# Side-chain swaps in an antibody Fv directed at a Leptospira ferredoxin-type protein

The target was a 2Fe-2S ferredoxin-type domain-containing protein from Leptospira. Its site consisted mostly of loops, with adjoining helix and strand residues, and mixed charged side chains with aromatic and aliphatic ones.

Target sequence: MGFKIHFPDLKRNIEVEDQETILDSSLNAGIDLAYSCRFGRCGVCKILLLSGKVEHLSLGKFSLTGEEKEEGFILACRSVPLSDLILPWTKKSPGNKS

Starting Fv: VH: QVQLVESGGGVVQPGRSLRLSCAASGFTFSKSDMHWVRQAPGKGLEWVAIIFYVRGDTYYADSVKGRFTISRDNSKNTLHLQMNSLRAEDTAIYYCARIPSPSENRDLYDAMDVWGQGTTVTVSS VL: QSVLTQPPSVSEAPRQRVTISCSGSSSDVEIDAVNWYQQFPGKAPKLLIYYNDQRLSGVSDRFSGSKSGTSASLAISGLQSEDEAYYYCAATVSTVDGYVFGGGTKLTVL

Structure prediction before any mutation:
């Protein structure tokens, strides 16, 4: 079972492969979400969830507080969709690459 | 059966290069993040590098940045570690290890459930 | 020196219980989702516990993990001579990009 993510700022929809993170599915679809560490430490992948629900993977989410979760923020590198989602997109520097 | 087998270790002089390989079988290699972990004689485990399966992003321990390059060839189910400018402190047994794909076990997301037997690299004059 | 601190060694008599601690090396090192590995001399490490307290399939229920705040523990009950090995905690931490292993703990069964 797959979910869809809508990015209104890009006028795009993508399909999320089963149990993949939002970051991985977006990158696979050619949507360059901001990221750096991929371990949940740096917070560069922090993004406001406009609609839908996610499961927060416990590993490495040091930069996301419980209050931020209640306000709708997620770490794209450590979140898995539980429904169809709507996410913003803004231009940011690409994540650290080597 | 899931298996990883390292090769390419040996004895080299400081400043030289070696290339390690890790042959994978029994699982979907192209959907697994892969690690190199090393262990110096009589010492503990030290993480060296990861390559993610999505986009092939790579990250390195500070001790090896700029000298080592992790890479993968999904068509041959092979992981590599190119080690340049070797130092005596790089002397170790080098293990490759996998994280299972999300569809195999999402709960093991950062846990390395399968390791190879290791290959020994000795850097000495 | 690792940012994850483990005692260098622990020992206990057969059939008793032992715990091995794993904690951040300073107050600003936060840890999450701790994994535990067992390593016999001359062998590759083997995953025992993942995500703080989940046993990998096939691992004896004598092994258990826990996490409380800034520290994690591996407990081994009913100690047997075949439990003599090195034990490593591993995690992502708030202060390092990448994966971190603790320094390892040698378990001796007396």
């Amino acid at each position: 079972m797959g979910f869809k993510i809508h990015f209104p700022d890009l006028k795009r929809n993508i399909e999320v492969e089963d149990q993949e993170t939002i970051l991985d599915s977006s990158l696979n679809a050619g949507i360059d979400l901001a990221y750096s560490c991929r371990f949940g430490r740096c917070g560069v992948c922090k993004i406001l969830l406009l609609s839908g629900k996610v499961e927060h993977l416990s590993l490495g989410k040091f930069s996301l507080t419980g209050e931020e979760k209640e306000e709708g923020f997620i770490l794209a590198c450590r979140s898995v969709p539980l429904s169809d989602l709507i996410l913003p997109w803004t231009k940011k520097s690409p994540g650290n690459k080597s | 059966q899931v298996q990883l087998v390292e090769s390419g270790g040996g004895v080299v002089q400081p400043g030289r290069s070696l290339r390690l390989s890790c042959a994978a079988s029994g699982f979907t290699f192209s959907k697994s993040d892969m690690h190199w972990v090393r262990q110096a004689p009589g010492k503990g485990l030290e993480w060296v590098a990861i390559i993610f399966y999505v986009r092939g992003d790579t990250y390195y321990a500070d001790s090896v940045k700029g000298r080592f390059t992790i890479s993968r060839d999904n068509s041959k189910n092979t992981l590599h570690l190119q080690m340049n400018s070797l130092r005596a402190e790089d002397t170790a047994i080098y293990y490759c290890a996998r994280i299972p794909s999300p569809s195999e076990n999402r709960d093991l997301y950062d846990a390395m459930d399968v390791w190879g037997q290791g290959t020994t690299v000795t850097v000495s004059s | 020196q690792s940012v994850l601190t483990q005692p260098p060694s622990v020992s206990e008599a057969p059939r008793q219980r032992v715990t091995i601690s794993c904690s951040g090396s300073s107050s600003d090192v936060e840890i999450d989702a701790v994994n535990w590995y067992q390593q016999f001399p001359g062998k590759a490490p083997k995953l025992l516990i993942y995500y703080n307290d989940q046993r990998l399939s096939g691992v004896s229920d004598r092994f258990s993990g826990s996490k409380s705040g800034t520290s994690a523990s591996l407990a081994i009950s009913g100690l047997q001579s075949e439990d003599e090995a090195y034990y490593y905690c591993a995690a992502t931490v708030s202060t390092v990009d990448g994966y971190v292993f603790g320094g390892g703990t040698k378990l001796t069964v007396l």

Residues were numbered sequentially along each chain, not by an antibody scheme. All structures and binding effects were computed, and experiments would be needed to confirm them. Each design was compared with the parent sequence, the best one up to that point.

## Heavy I50T/light I31V

This design was predicted to destabilize the complex. Heavy I50 in CDR-H2 had only grazed target F39, as light I31 in CDR-L1 had target F62. The variant could not be placed reliably, and such marginal contacts did not explain the result.

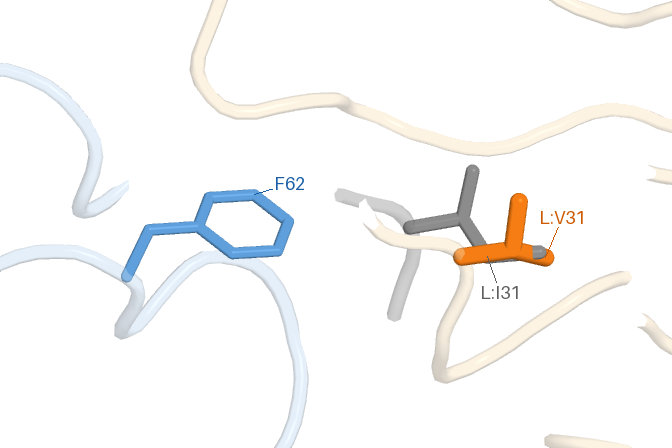
Light I31V near target F62, overlaid on the parent pose, with the old side chain gray, the new one orange and target residues blue. Here and below, any dashes link polar atoms that lie close in one sampled model; only those that persist from model to model count as bonds in the text.

## Heavy R106W/light S94A

These swaps were also predicted to be destabilizing. Heavy R106 in CDR-H3 had rested against target Q19 and formed a salt bridge with target E55, while light S94 in CDR-L3 touched target F62. Tryptophan cannot supply that charge, a possible cause, but no dependable pose emerged.

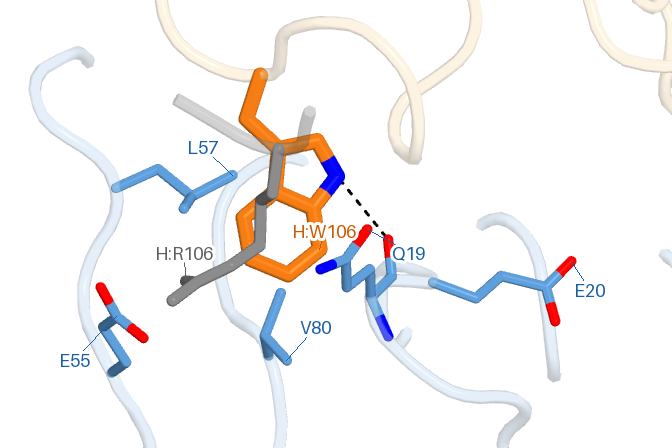
Heavy R106W with target Q19, E20, E55, L57 and V80.

## Heavy F52D/Y59L

The predicted effect was a less stable complex. Both CDR-H2 rings had lain against target R38 and F39, and heavy Y59 also contacted target S36 and C37, hydrogen-bonding to the S36 backbone. The new pose was uncertain, but losing aromatic surface and a hydroxyl plausibly hurt.

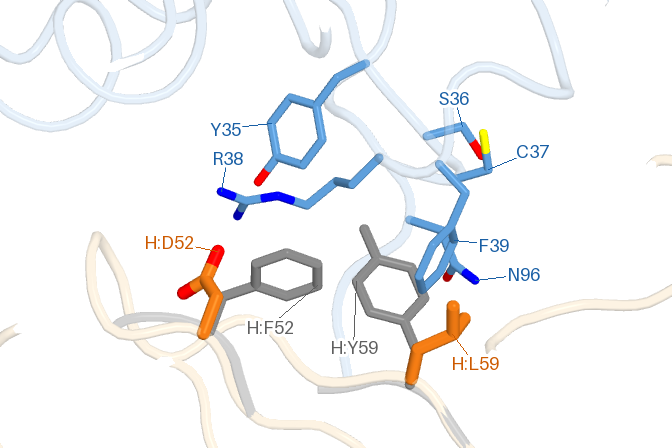
Heavy F52D/Y59L overlaid on the parent pose, beside target Y35 through F39.

## Heavy Y53K

This CDR-H2 swap was predicted to stabilize the complex and entered the parent sequence. The tyrosine's hydrogen bond to target E20 gave way to a lysine salt bridge with target D24, suggesting that this acidic patch suited a positive charge. Elsewhere, light V96 gained a backbone hydrogen bond to target R41, and heavy Y109 left target T21.

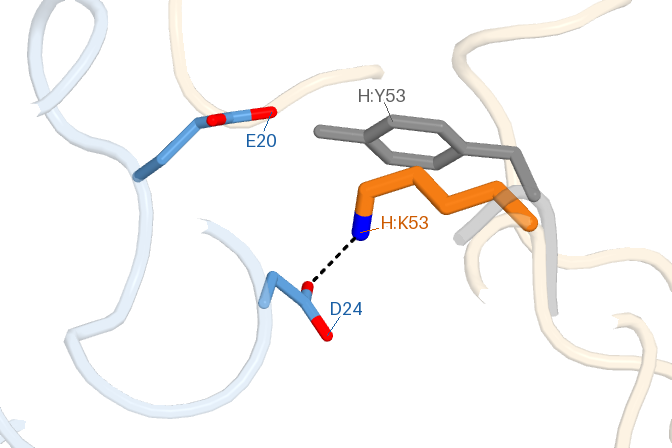
Heavy Y53K with target E20 and D24.

## Heavy P102S/light D97P

Together, these swaps were predicted to destabilize the complex. In CDR-H3, serine retained little of proline's contact with target Q19. In CDR-L3, light P97 met target C37 but lacked aspartate's salt bridge to target R41. The pose shifted, adding CDR-H3 contacts with target Q19 and F39 while breaking hydrogen bonds from heavy V54 and Y59 to target R38 and S36. The losses apparently outweighed the gains.

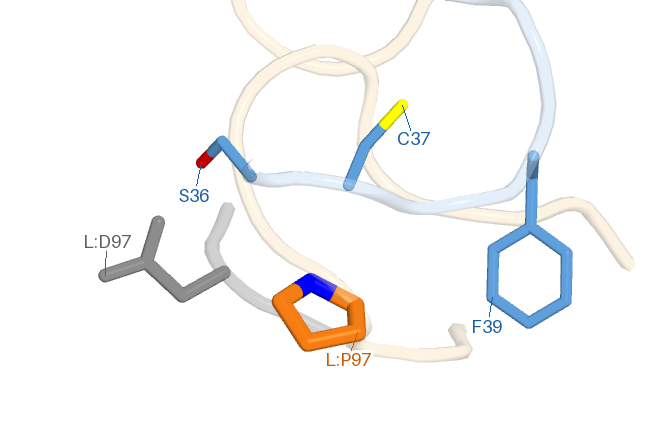
Light D97P near target S36, C37 and F39, with the old binder overlaid on the new pose.

## Heavy S101T/light T92I

This pair was predicted to stabilize the complex and was carried forward. Neither residue at heavy 101 in CDR-H3 touched the target consistently. Light I92 in CDR-L3 kept threonine's contact with target F39, and light D32 gained one with target L59. Isoleucine's larger nonpolar surface may have suited the phenyl ring, although neither swap was tested alone.

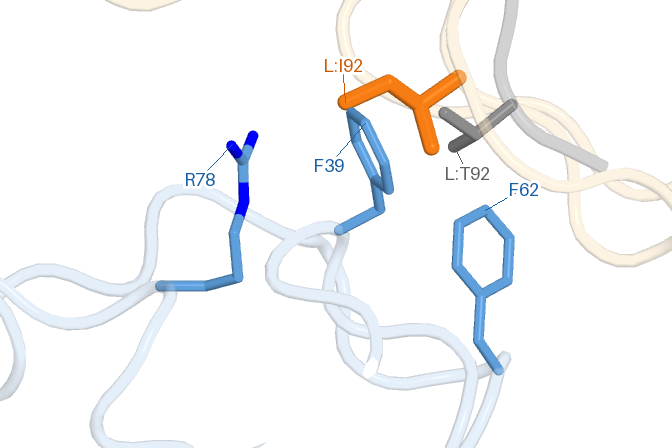
Light T92I with target F39, F62 and R78.

## Heavy F52W/R106K

Destabilization was predicted for this design. Heavy W52 still met target R38 and F39, and heavy K106 still met target Q19. However, heavy Y59 lost contact with target R38, perhaps displaced by the bulkier indole.

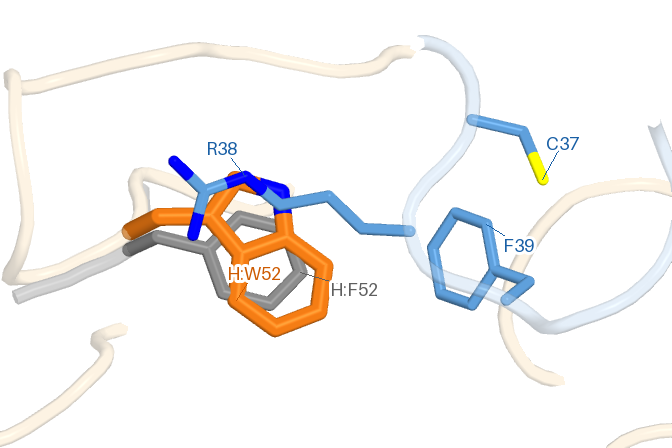
Heavy F52W with target C37, R38 and F39.

## Heavy R106E/light S94Y

The complex was predicted to be less stable with these swaps. Glutamate scarcely reached target Q19 and reversed the charge near target E55. Light Y94 contacted target R41 and G60 instead of F62. In CDR-L1, light E30 lost target F62, and light D32 lost hydrogen bonds to target S58 and the L59 backbone. Either swap could have been responsible.

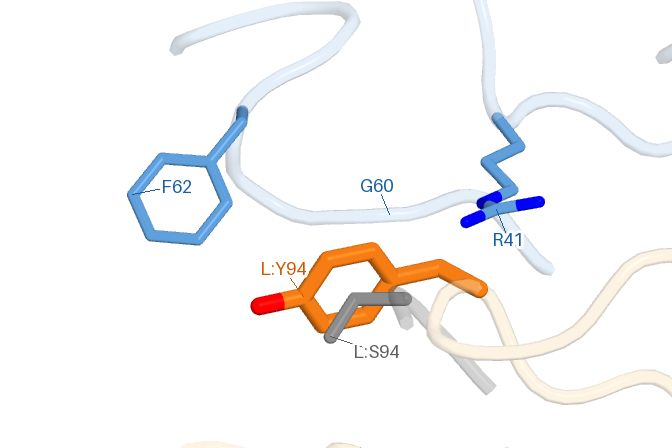
Light S94Y with target R41, G60 and F62.

## Heavy R55H/light V93P

This combination was predicted to destabilize the complex. In CDR-H2, the shorter, mostly neutral histidine preserved arginine's contact with target L27 but not its salt bridge to target D32. Light V93 in CDR-L3 had brushed target R41 and F62, whereas proline brushed only R41. Light D32 again lost its hydrogen bonds, so both chains gave up polar contacts.

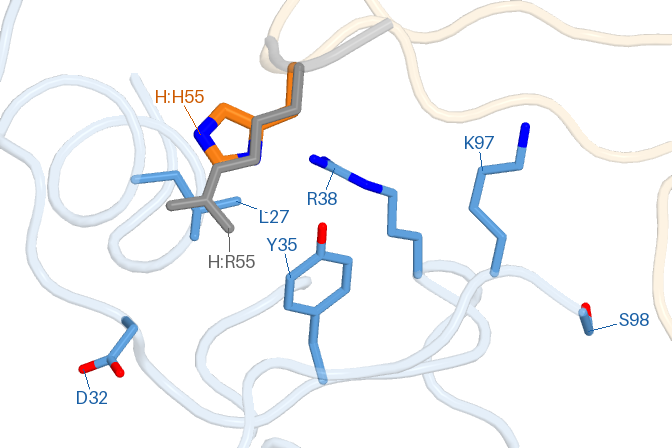
Heavy R55H with target L27, D32, Y35 and R38.

## Heavy V54R/light D97G

Strong destabilization was predicted here. Heavy V54 in CDR-H2 had nestled against target D24, L27 and N28, and light D97 had paired with target R41. Crowding by arginine and loss of the salt bridge were both plausible causes, but the variant's placement was unresolved.

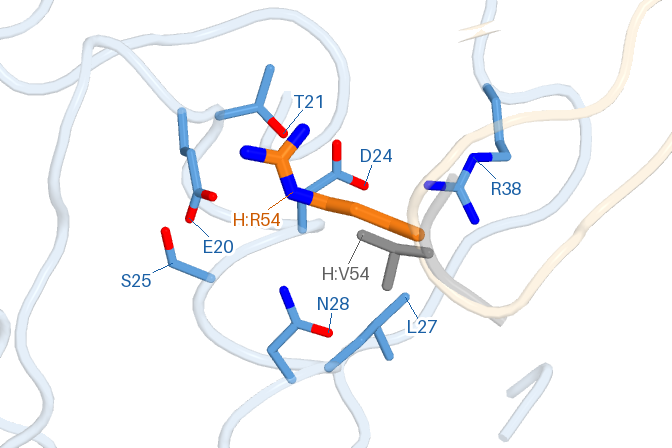
Heavy V54R overlaid on the parent pose, near target D24, L27, N28 and R38.

## Heavy F52W

On its own, this swap was predicted to destabilize the complex. Tryptophan kept phenylalanine's contacts with target R38 and F39, but heavy Y59 lost both its contact with target R38 and its hydrogen bond to the S36 backbone. The larger ring therefore seemed to disturb its neighbor.

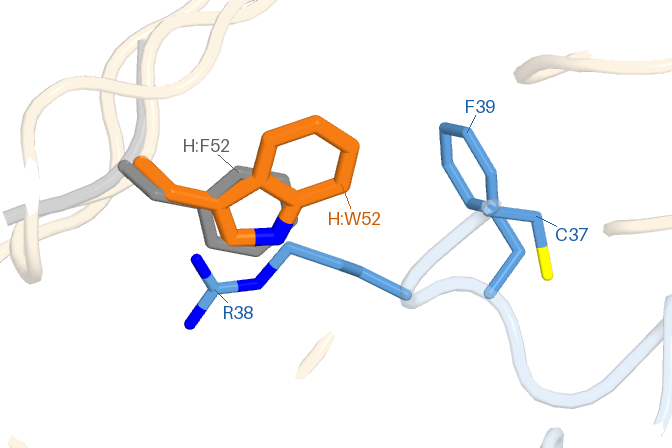
Heavy F52W beside target C37, R38 and F39.

## Heavy P102S/D107Y

These CDR-H3 swaps were predicted to stabilize the complex and joined the parent sequence. Heavy S102 only skimmed target D18, Q19 and E20. Heavy D107 had made no lasting contact, whereas tyrosine lay against target E55 and L57 and hydrogen-bonded to E55. Heavy R106 gained contacts with target L57 and V80 and a backbone hydrogen bond to Q19, although heavy D110 lost its salt bridge to target R78 and light D32 its packing with target L59. Replacing an acid near a glutamate with a hydrogen-bonding ring probably helped, but its contribution was not isolated.

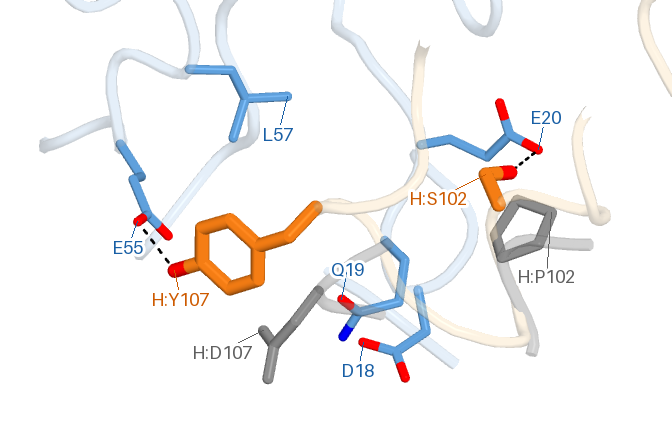
Heavy P102S/D107Y with target D18, Q19, E20, E55 and L57.

## Light V96Q

This CDR-L3 swap left predicted stability essentially unchanged and was not retained. Both residues hydrogen-bonded to target R41 through their backbone, which probably made the side chain unimportant.

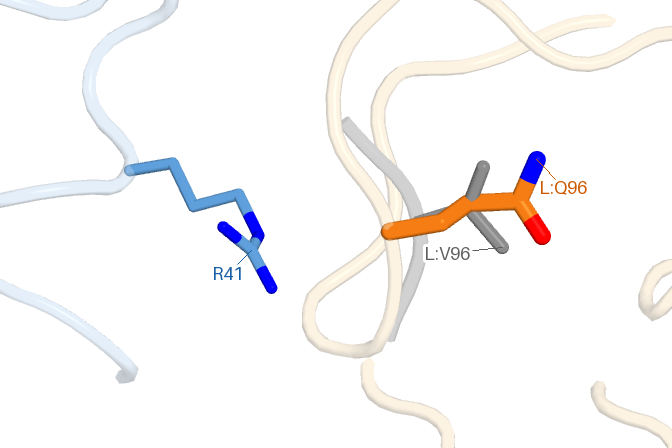
Light V96Q with target R41.

## Heavy D57W/light S94L

This design was predicted to destabilize the complex markedly. Heavy D57 in CDR-H2 had formed a hydrogen bond with target Y35 and a salt bridge with R38. Light S94 had touched target F62 and made a backbone hydrogen bond to R41. No reliable pose was obtained, but lost charge pairing and added bulk were reasonable suspects.

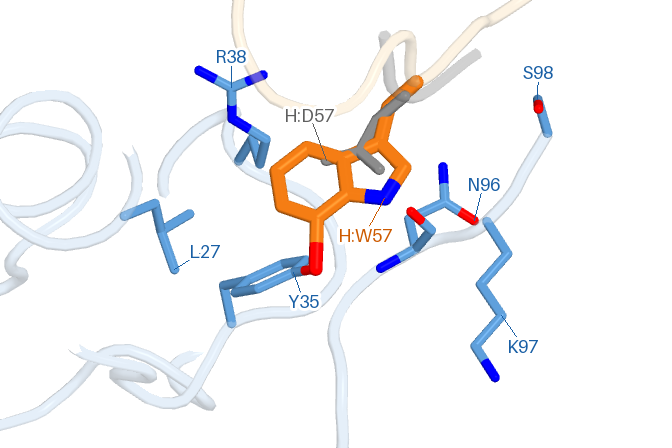
Heavy D57W with target L27, Y35 and R38.

## Heavy R55L/light D32H

A large loss of stability was predicted for this pair. Heavy L55 kept contact with target L27 but could not form the salt bridge to target D32. Light H32 retained the hydrogen bond to target S58, yet lost packing with S58 and F62 and the bond to the L59 backbone. New interactions, including salt bridges from heavy K31 to target E17 and heavy D110 to target R78, apparently did not compensate.

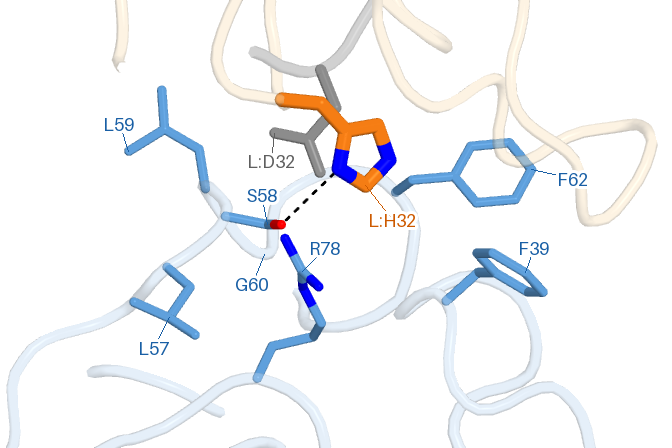
Light D32H with target F39, L57 through G60, F62 and R78.

## Final design and the target's preferences

The best design carried heavy Y53K/S101T/P102S/D107Y and light T92I. It was predicted, with a confidently modelled interface, to form a far more stable complex than the starting Fv.

Final Fv: VH: QVQLVESGGGVVQPGRSLRLSCAASGFTFSKSDMHWVRQAPGKGLEWVAIIFKVRGDTYYADSVKGRFTISRDNSKNTLHLQMNSLRAEDTAIYYCARIPTSSENRYLYDAMDVWGQGTTVTVSS VL: QSVLTQPPSVSEAPRQRVTISCSGSSSDVEIDAVNWYQQFPGKAPKLLIYYNDQRLSGVSDRFSGSKSGTSASLAISGLQSEDEAYYYCAAIVSTVDGYVFGGGTKLTVL

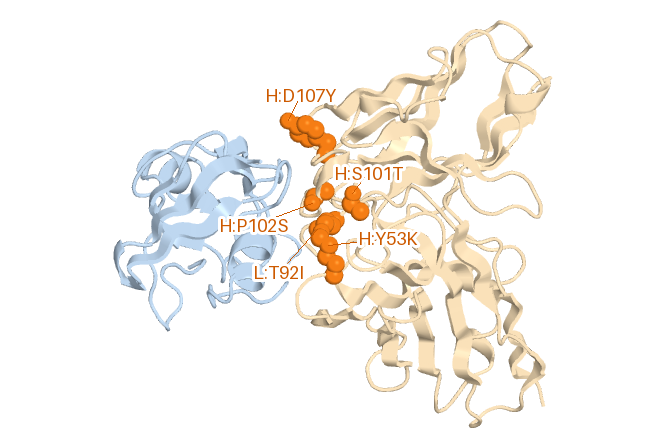
The final complex, with the target pale blue, the binder pale orange and side chains that differ from the start as orange spheres.

The predictions favored complementary charges: heavy K53, R55 and R106 opposite target D24, D32 and E55, and heavy D57 and light D97 opposite target R38 and R41. Around target F39, they favored aromatic heavy F52 and Y59 with nonpolar light I92. Compact heavy V54 fitted beside target L27, heavy Y107 offered a ring and hydroxyl to target L57 and E55, and light D32 hydrogen-bonded to target S58 and L59.

The predictions argued against enlarging heavy F52 to tryptophan, removing the paired charges, or adding bulk at heavy 54, heavy 57 or light 94. Only the preferences at heavy 52 and 53 and the tolerance at light 96 rested on single swaps; the others were inferred from paired swaps and modelled contacts.